The binder covered a mostly helical face of the phosphocarrier protein HPr, where exposed nonpolar side chains lay among polar and positively charged ones. It was a helical minibinder of 91 residues. All structures and binding outcomes described here were computed, and none was measured.

Target sequence: MATIKKELVVKNKQGLHARPAALFVQIANKFDSRITVKRDDEEVNGKSIMGILMLGAEKGSSIIIEADGEDANLAMSELERIIMSEEEL

Starting binder: GELSDEEKEEEIKELKEKLYDMLEDIFEEIVEDLNENGDDVRAKLKEYSEELEEKAIEFMEFYIYDPGLKETINLIVQFKQELEELKKKLQ

Predicted complex (target, then binder):
Amino acid sequence: MATIKKELVVKNKQGLHARPAALFVQIANKFDSRITVKRDDEEVNGKSIMGILMLGAEKGSSIIIEADGEDANLAMSELERIIMSEEEL
Amino acid sequence: GELSDEEKEEEIKELKEKLYDMLEDIFEEIVEDLNENGDDVRAKLKEYSEELEEKAIEFMEFYIYDPGLKETINLIVQFKQELEELKKKLQ
């Protein structure tokens, strides 16, 4: 059981839109941990595709990802890769 | 016509890219309609759900060749479910 919280600056050129958003949600749904993503005052369910699109985090935005559960460390590692990838996924 | 393995992989890739763009386009249209106090959001949600179902059927045709498309089909199903939840909130 772990609660992992990281603040990340989105480096992905596309931001959390289209393909990166879809991949984020697909990966998040593979884990049992609760995934929450926050930008400024907006907080969304990281496993919700419309939630992630609603967040609309552009490249350069600061977001906070929180993963809570037994697989939280692995979940965070994989989600961070999507956020920090500067190449198109 | 019947496609080679390489042609099938390329067609699947293109279909995924179109899906991702479609999901975002649908989302943006929903937000725009809600911000403009659109009257007909419920009718549009039905149209979007039907378009998503047709897309899912296209992926099902490739499922035999790439069972990993289960994740892609599940994404479509999830989006349709979220549209249905929005539809209920608009009642």

In the starting model, the binder's first helix lay against HPr's His17, Ala18, Arg19, Ala22, Leu53 and Met54, and its third helix against HPr's Ala22 and the stretch from Lys47 to Met50. Each candidate was made by mutating the running best, initially this starting binder, and was compared with it.

Lysine in place of Glu36 was predicted to be neutral. Neither side chain made a steady contact with HPr from this binder loop, which probably explained why reversing the charge mattered so little. The mutation was not kept.

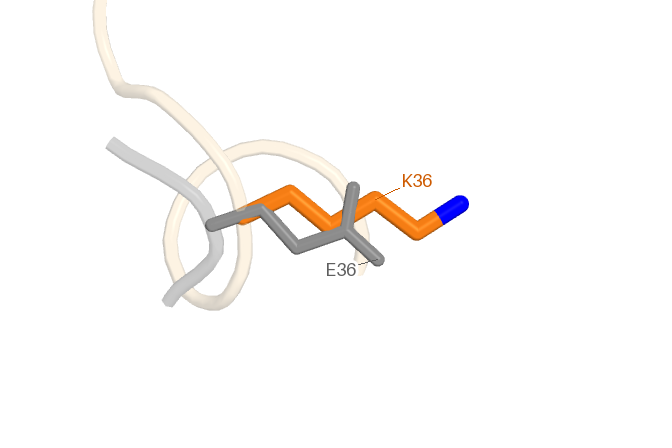
Lysine in place of Glu36, with no target residue near enough to draw; close-ups show old side chains in gray, new ones in orange and target residues in blue. Only one of the repeated predictions is pictured each time, with dashes for its possible hydrogen bonds; some don't hold up in repeat predictions, and the text doesn't count them.

Arginine in place of Asp21, leucine in place of Glu24, arginine in place of Glu71 and lysine in place of Leu75 were together predicted to be highly deleterious, leaving no reliable binding pose. Glu24 had hydrogen-bonded to HPr's His17 and the backbone of Ala18, which a leucine side chain cannot do. Leu75 had rested on HPr's Ala22 and Ile49, a nonpolar spot ill suited to a charge. The blame could not be assigned to any one mutation.

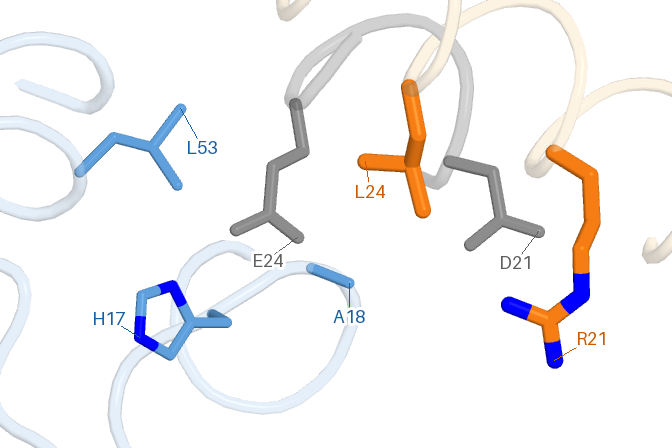
Leucine in place of Glu24 and arginine in place of Asp21, overlaid on the earlier pose, with HPr's His17, Ala18 and Leu53.

A candidate with valine in place of Ile26 and aspartate in place of Glu71 was predicted to be harmful, and its placement on HPr was uncertain. The binder's Ile26 had no steady target contact and Glu71 only grazed HPr's Gln26 and Lys30, so the contacts offered little explanation.

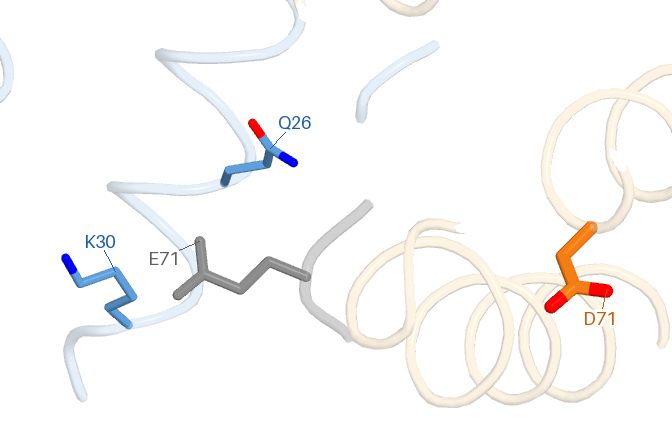
Aspartate in place of Glu71, overlaid on the earlier pose, with HPr's Gln26 and Lys30.

Isoleucine in place of Glu82, on its own, was predicted to be very harmful. From the third helix, the glutamate had hydrogen-bonded to HPr's Ser48 and the backbone of Met50 while lying against both residues. Isoleucine has no side-chain acceptor, and the lack of a dependable pose suggested that these bonds anchored the helix.

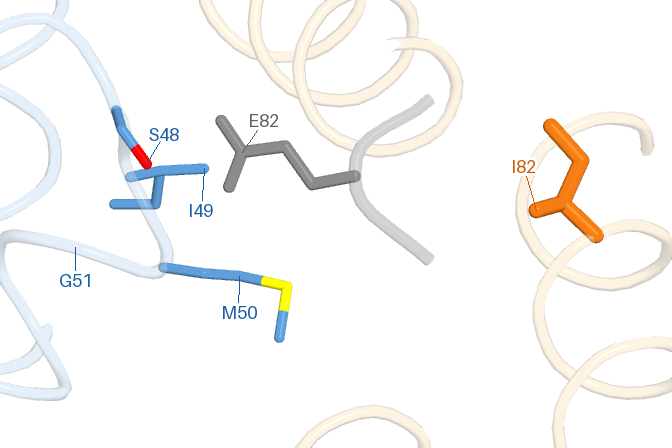
Isoleucine in place of Glu82, overlaid on the earlier pose, with HPr's Ser48, Ile49, Met50 and Gly51.

The pairing of arginine in place of Tyr20 with valine in place of Phe79 was predicted to be strongly deleterious, with no convincing complex. Tyr20 had covered HPr's Ala18, Arg19 and Ala22, and Phe79 had covered its Ile49 and Met50. Arginine may have been repelled by the target's Arg19, and valine may have been too short to reach the nonpolar patch.

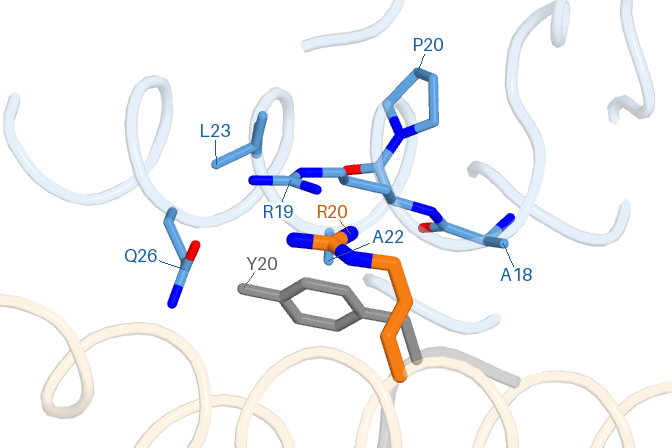
Arginine in place of Tyr20, overlaid on the earlier pose, with HPr's Ala18, Arg19, Pro20, Ala22, Leu23 and Gln26.

Asparagine in place of Thr72 was predicted to be severely harmful and gave no trustworthy pose. The threonine had only brushed HPr's Gln26, too little to account for the result. An effect on the packing of the binder's third helix was one possibility.

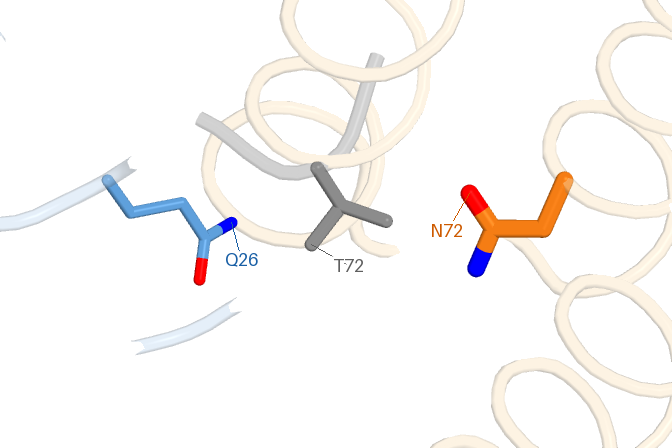
Asparagine in place of Thr72, overlaid on the earlier pose, with HPr's Gln26.

Glutamine in place of Phe27, leucine in place of Glu32 and lysine in place of Val41 were jointly predicted to be beneficial, and this candidate became the running best. Phe27 had lain on HPr's Leu53 and Met54. Glutamine stayed against Leu53 and added a hydrogen bond to its backbone, while Leu32 reached Met54 from a loop where glutamate had made no steady contact. Position 41 remained clear of the target.

Nearby, the binder's Val31 settled onto HPr's Leu53 and Met54, and its Leu23 onto Ala18. The binder's Tyr20 lost HPr's Ala18 and Ala22, and Glu24 loosened from His17. The gain may have come from this redistribution along the first helix, though no mutation was tested alone.

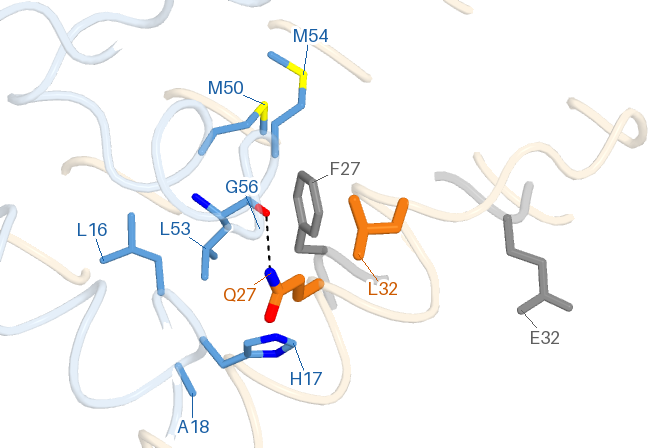
Glutamine in place of Phe27 and leucine in place of Glu32, with HPr's Leu16, His17, Ala18, Met50, Leu53, Met54 and Gly56.

With tyrosine in place of Leu83, the change was predicted to be highly deleterious, and the binder had no well-defined position. Leucine had fitted against HPr's Met50. A longer, rigid ring bearing a hydroxyl probably could not be accommodated in that space.

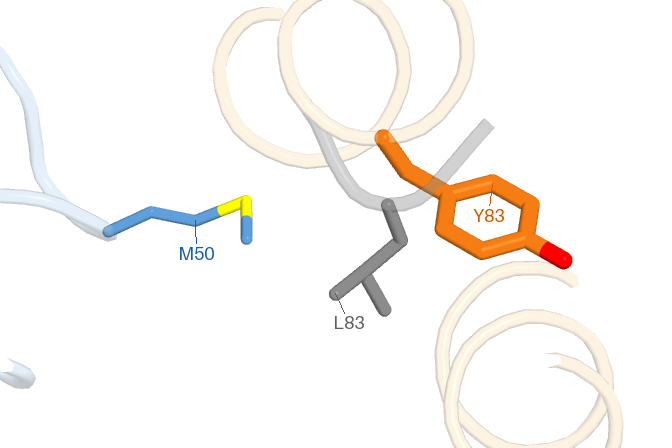
Tyrosine in place of Leu83, with HPr's Met50.

Methionine in place of both Glu24 and Phe79 was predicted to be harmful. Position 24 by then hardly touched the target, and Met79 met the same HPr residues as the phenylalanine had: Ile49, Met50 and Leu53. The binder's Val31 and Gln78 even gained packing, so the contacts did not explain the decline.

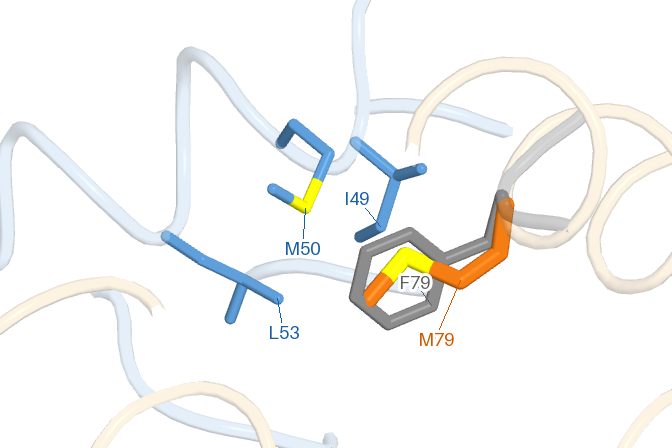
Methionine in place of Phe79, with HPr's Ile49, Met50 and Leu53.

Serine in place of Thr72 with aspartate in place of Glu82 was predicted to be very harmful, and no firm pose emerged. Aspartate kept the charge but was one carbon shorter, perhaps too short for glutamate's bonds to HPr's Ser48 and Met50 backbone. Position 72 had already proved sensitive, however, so serine could have contributed.

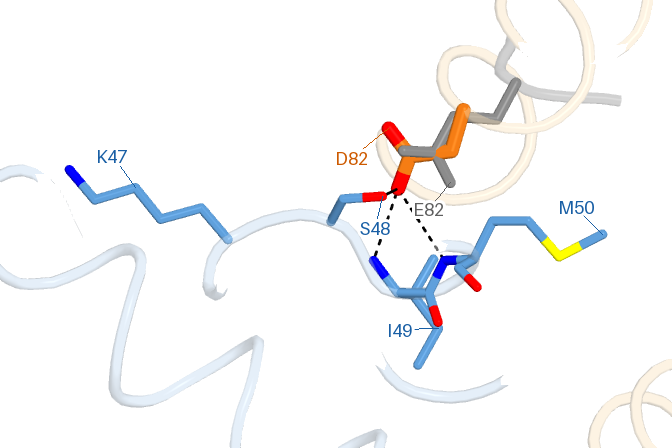
Aspartate in place of Glu82, with HPr's Lys47, Ser48, Ile49 and Met50.

The next candidate carried glutamate in place of Lys13, lysine in place of Leu32, leucine in place of Tyr48 and aspartate in place of Gln78, a set predicted to be strongly deleterious. It could not be placed reliably. Lysine removed the leucine that had lain on HPr's Met54, and aspartate lacked the amide with which Gln78 had hydrogen-bonded to the backbone of HPr's Lys47. Either loss could have mattered, while binder positions 13 and 48 had made no steady target contact.

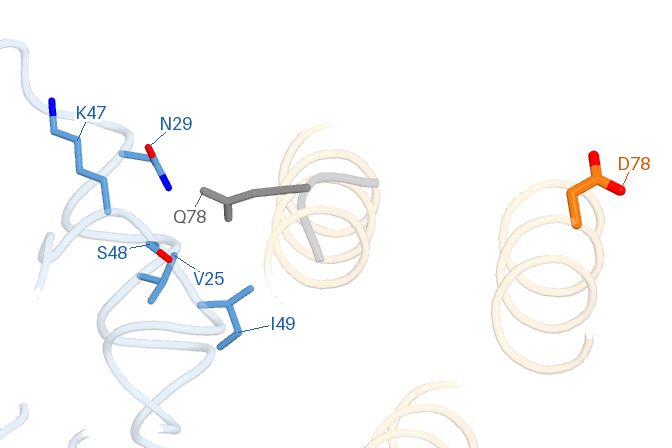
Aspartate in place of Gln78, overlaid on the earlier pose, with HPr's Val25, Asn29, Lys47, Ser48 and Ile49.

Phenylalanine in place of Leu86 was predicted to be helpful and was carried forward. Leucine had scarcely reached HPr's Met50, whereas the larger ring packed against it, a favorable pairing with methionine's sulfur. The binder's Val31 also gained Met50, and Gln78 added a hydrogen bond to HPr's Asn29 and contact with Ile49. The ring seemed to fill spare room at the edge of the patch.

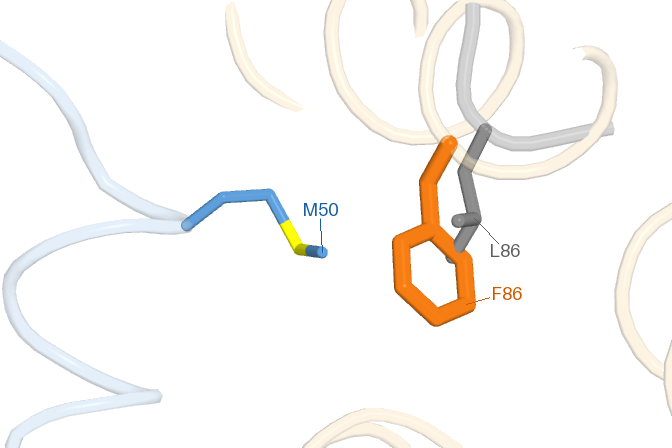
Phenylalanine in place of Leu86, with HPr's Met50.

Isoleucine in place of Leu15 and glycine in place of Ile30 were predicted to be deleterious as a pair. Neither position touched HPr steadily, but the binder's Val31 lost the target's Met50 and Met54, and Gln78 lost its bond to Asn29, although Gln27 gained one to the backbone of HPr's Ala18. Glycine favors helices poorly and may have loosened the turn carrying Val31.

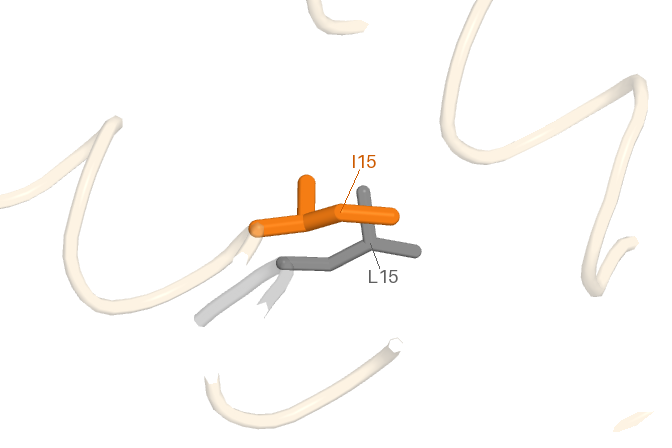
Isoleucine in place of Leu15, with no target residue near enough to draw.

Asparagine in place of Glu2 together with aspartate in place of Glu71 was predicted to be beneficial, giving a new running best. Position 2 made no steady contact. Asp71 kept what Glu71 had by then acquired, a salt bridge to HPr's Lys30 and a hydrogen bond from its own backbone to HPr's Gln26, while the binder's Gln78 lost its bond to Asn29. The contacts left the gain unexplained, but the same aspartate's earlier failure now looked attributable to the accompanying valine or the different background.

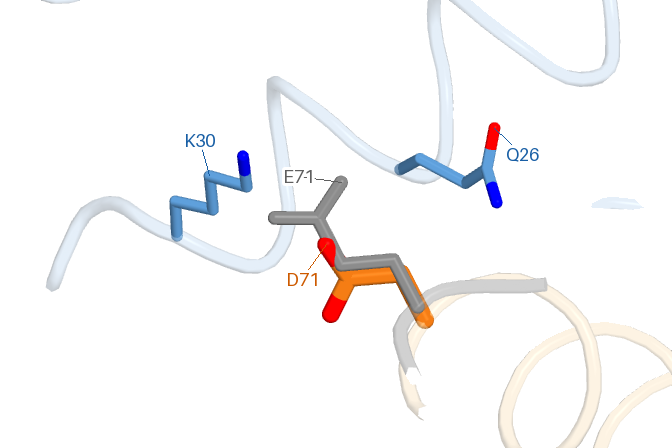
Aspartate in place of Glu71, with HPr's Gln26 and Lys30.

Lysine in place of Asn37 and glutamate in place of Asp39 were predicted to be harmless but offered no advantage, and were not kept. These positions, in a loop and the second helix, had no steady contact with HPr before or after.

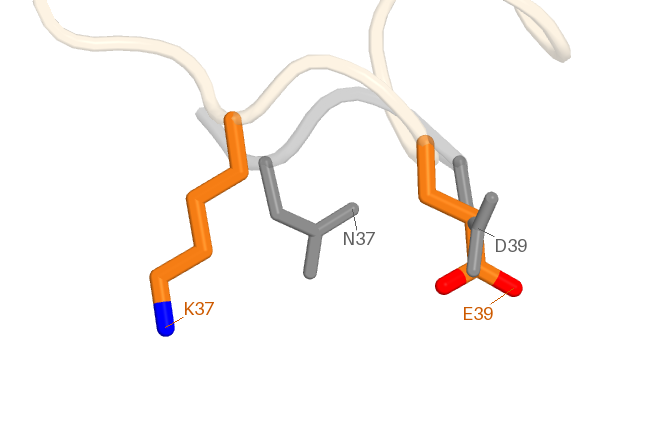
Lysine in place of Asn37 and glutamate in place of Asp39, with no target residue near enough to draw.

Combining glutamine in place of Tyr20, glutamate in place of Gln78, leucine in place of Phe79 and tryptophan in place of Leu83 was predicted to be severely harmful, with no credible pose. All four original residues had touched HPr. Glutamate could not donate a hydrogen bond to the target's Lys47 backbone, and tryptophan may have crowded its Met50 as tyrosine seemed to, but neither effect was isolated.

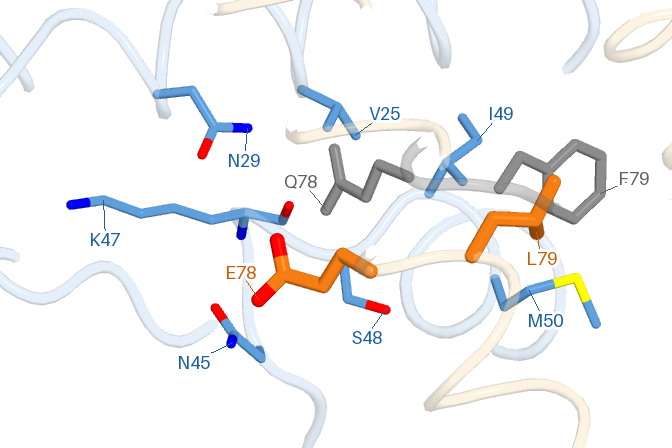
Leucine in place of Phe79 and glutamate in place of Gln78, with HPr's Val25, Asn29, Asn45, Lys47, Ser48, Ile49 and Met50.

Valine in place of Ile26, aspartate in place of Lys46 and asparagine in place of Thr72 were predicted to be highly deleterious, and the pose was again uncertain. Of the original residues, only Thr72 even skimmed HPr, at Gln26. The asparagine had been damaging alone and may have been enough here too.

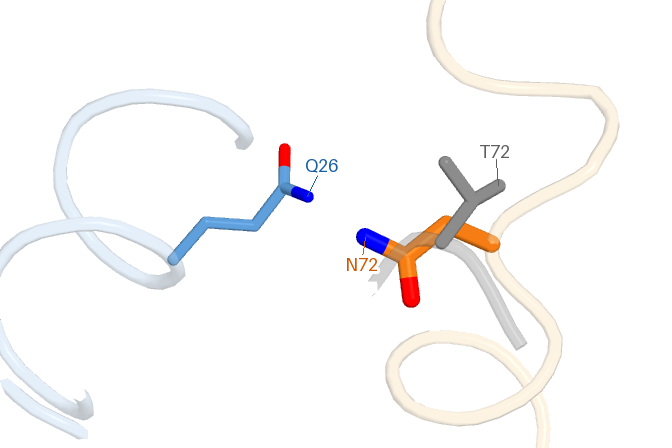
Asparagine in place of Thr72, overlaid on the earlier pose, with HPr's Gln26.

Leucine in place of Glu9, glutamate in place of Lys13, isoleucine in place of Leu45 and leucine in place of Phe79 were predicted to be helpful together, and were kept. Glu13 formed a salt bridge with HPr's Arg19, where the like-charged lysine had made no steady contact. Leu79 held HPr's Ile49 and Met50 but gave up Leu53, and the binder's Gln78 regained its bond to Asn29. Positions 9 and 45 stayed off the interface. The salt bridge was a plausible but unproven source of the gain. Both Glu13 and Leu79 had appeared in unsuccessful candidates, showing that a poor combination can hide usable mutations.

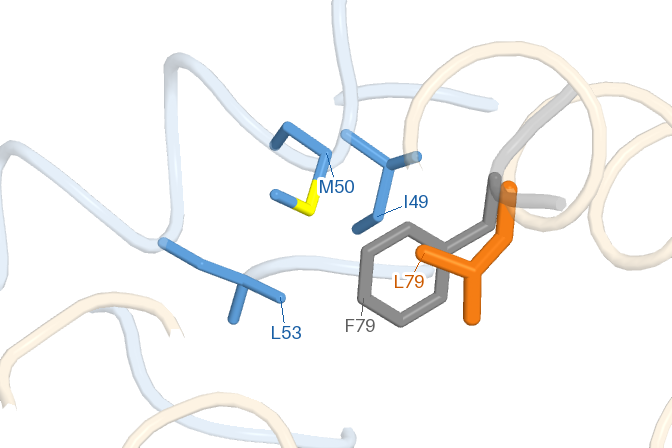
Leucine in place of Phe79, with HPr's Ile49, Met50 and Leu53.

That candidate was the best overall, with a confidently modelled interface and predicted binding far better than the starting binder's. It carried the new residues Asn2, Leu9, Glu13, Gln27, Leu32, Lys41, Ile45, Asp71, Leu79 and Phe86.

Final binder: GNLSDEEKLEEIEELKEKLYDMLEDIQEEIVLDLNENGDDKRAKIKEYSEELEEKAIEFMEFYIYDPGLKDTINLIVQLKQELEEFKKKLQ

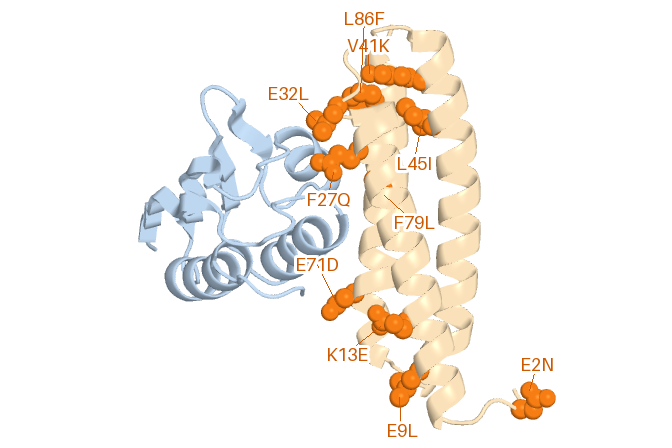
The whole final complex, with HPr in pale blue, the binder in pale orange and side chains that differ from the start as orange spheres.

The predictions favored a closely fitted nonpolar cover over HPr's Ile49, Met50, Leu53 and Met54, supplied by the binder's Val31, Leu32, Leu75, Leu79, Leu83 and Phe86. Size preferences were local: an aromatic ring helped at position 86, whereas position 83 favored leucine over tyrosine. On the first helix, Leu23 covered the target's Ala18 and Tyr20 lay against its Arg19.

Around that cover, the favored design had polar side chains of the right reach: glutamate at 82 for HPr's Ser48 and the Ile49 and Met50 backbone, glutamine at 78 for its Asn29 and Lys47 backbone, and glutamine at 27 for its His17 and Leu53 backbone. Acids at binder positions 13 and 71 matched the target's Arg19 and Lys30.

The clearest things to avoid, according to the predictions, were isoleucine at binder position 82, tyrosine at 83 and asparagine at 72. Lysine at 32 or 75, an acid at 78, aspartate at 82 and glycine at 30 were also suspect, though each was seen only alongside other mutations.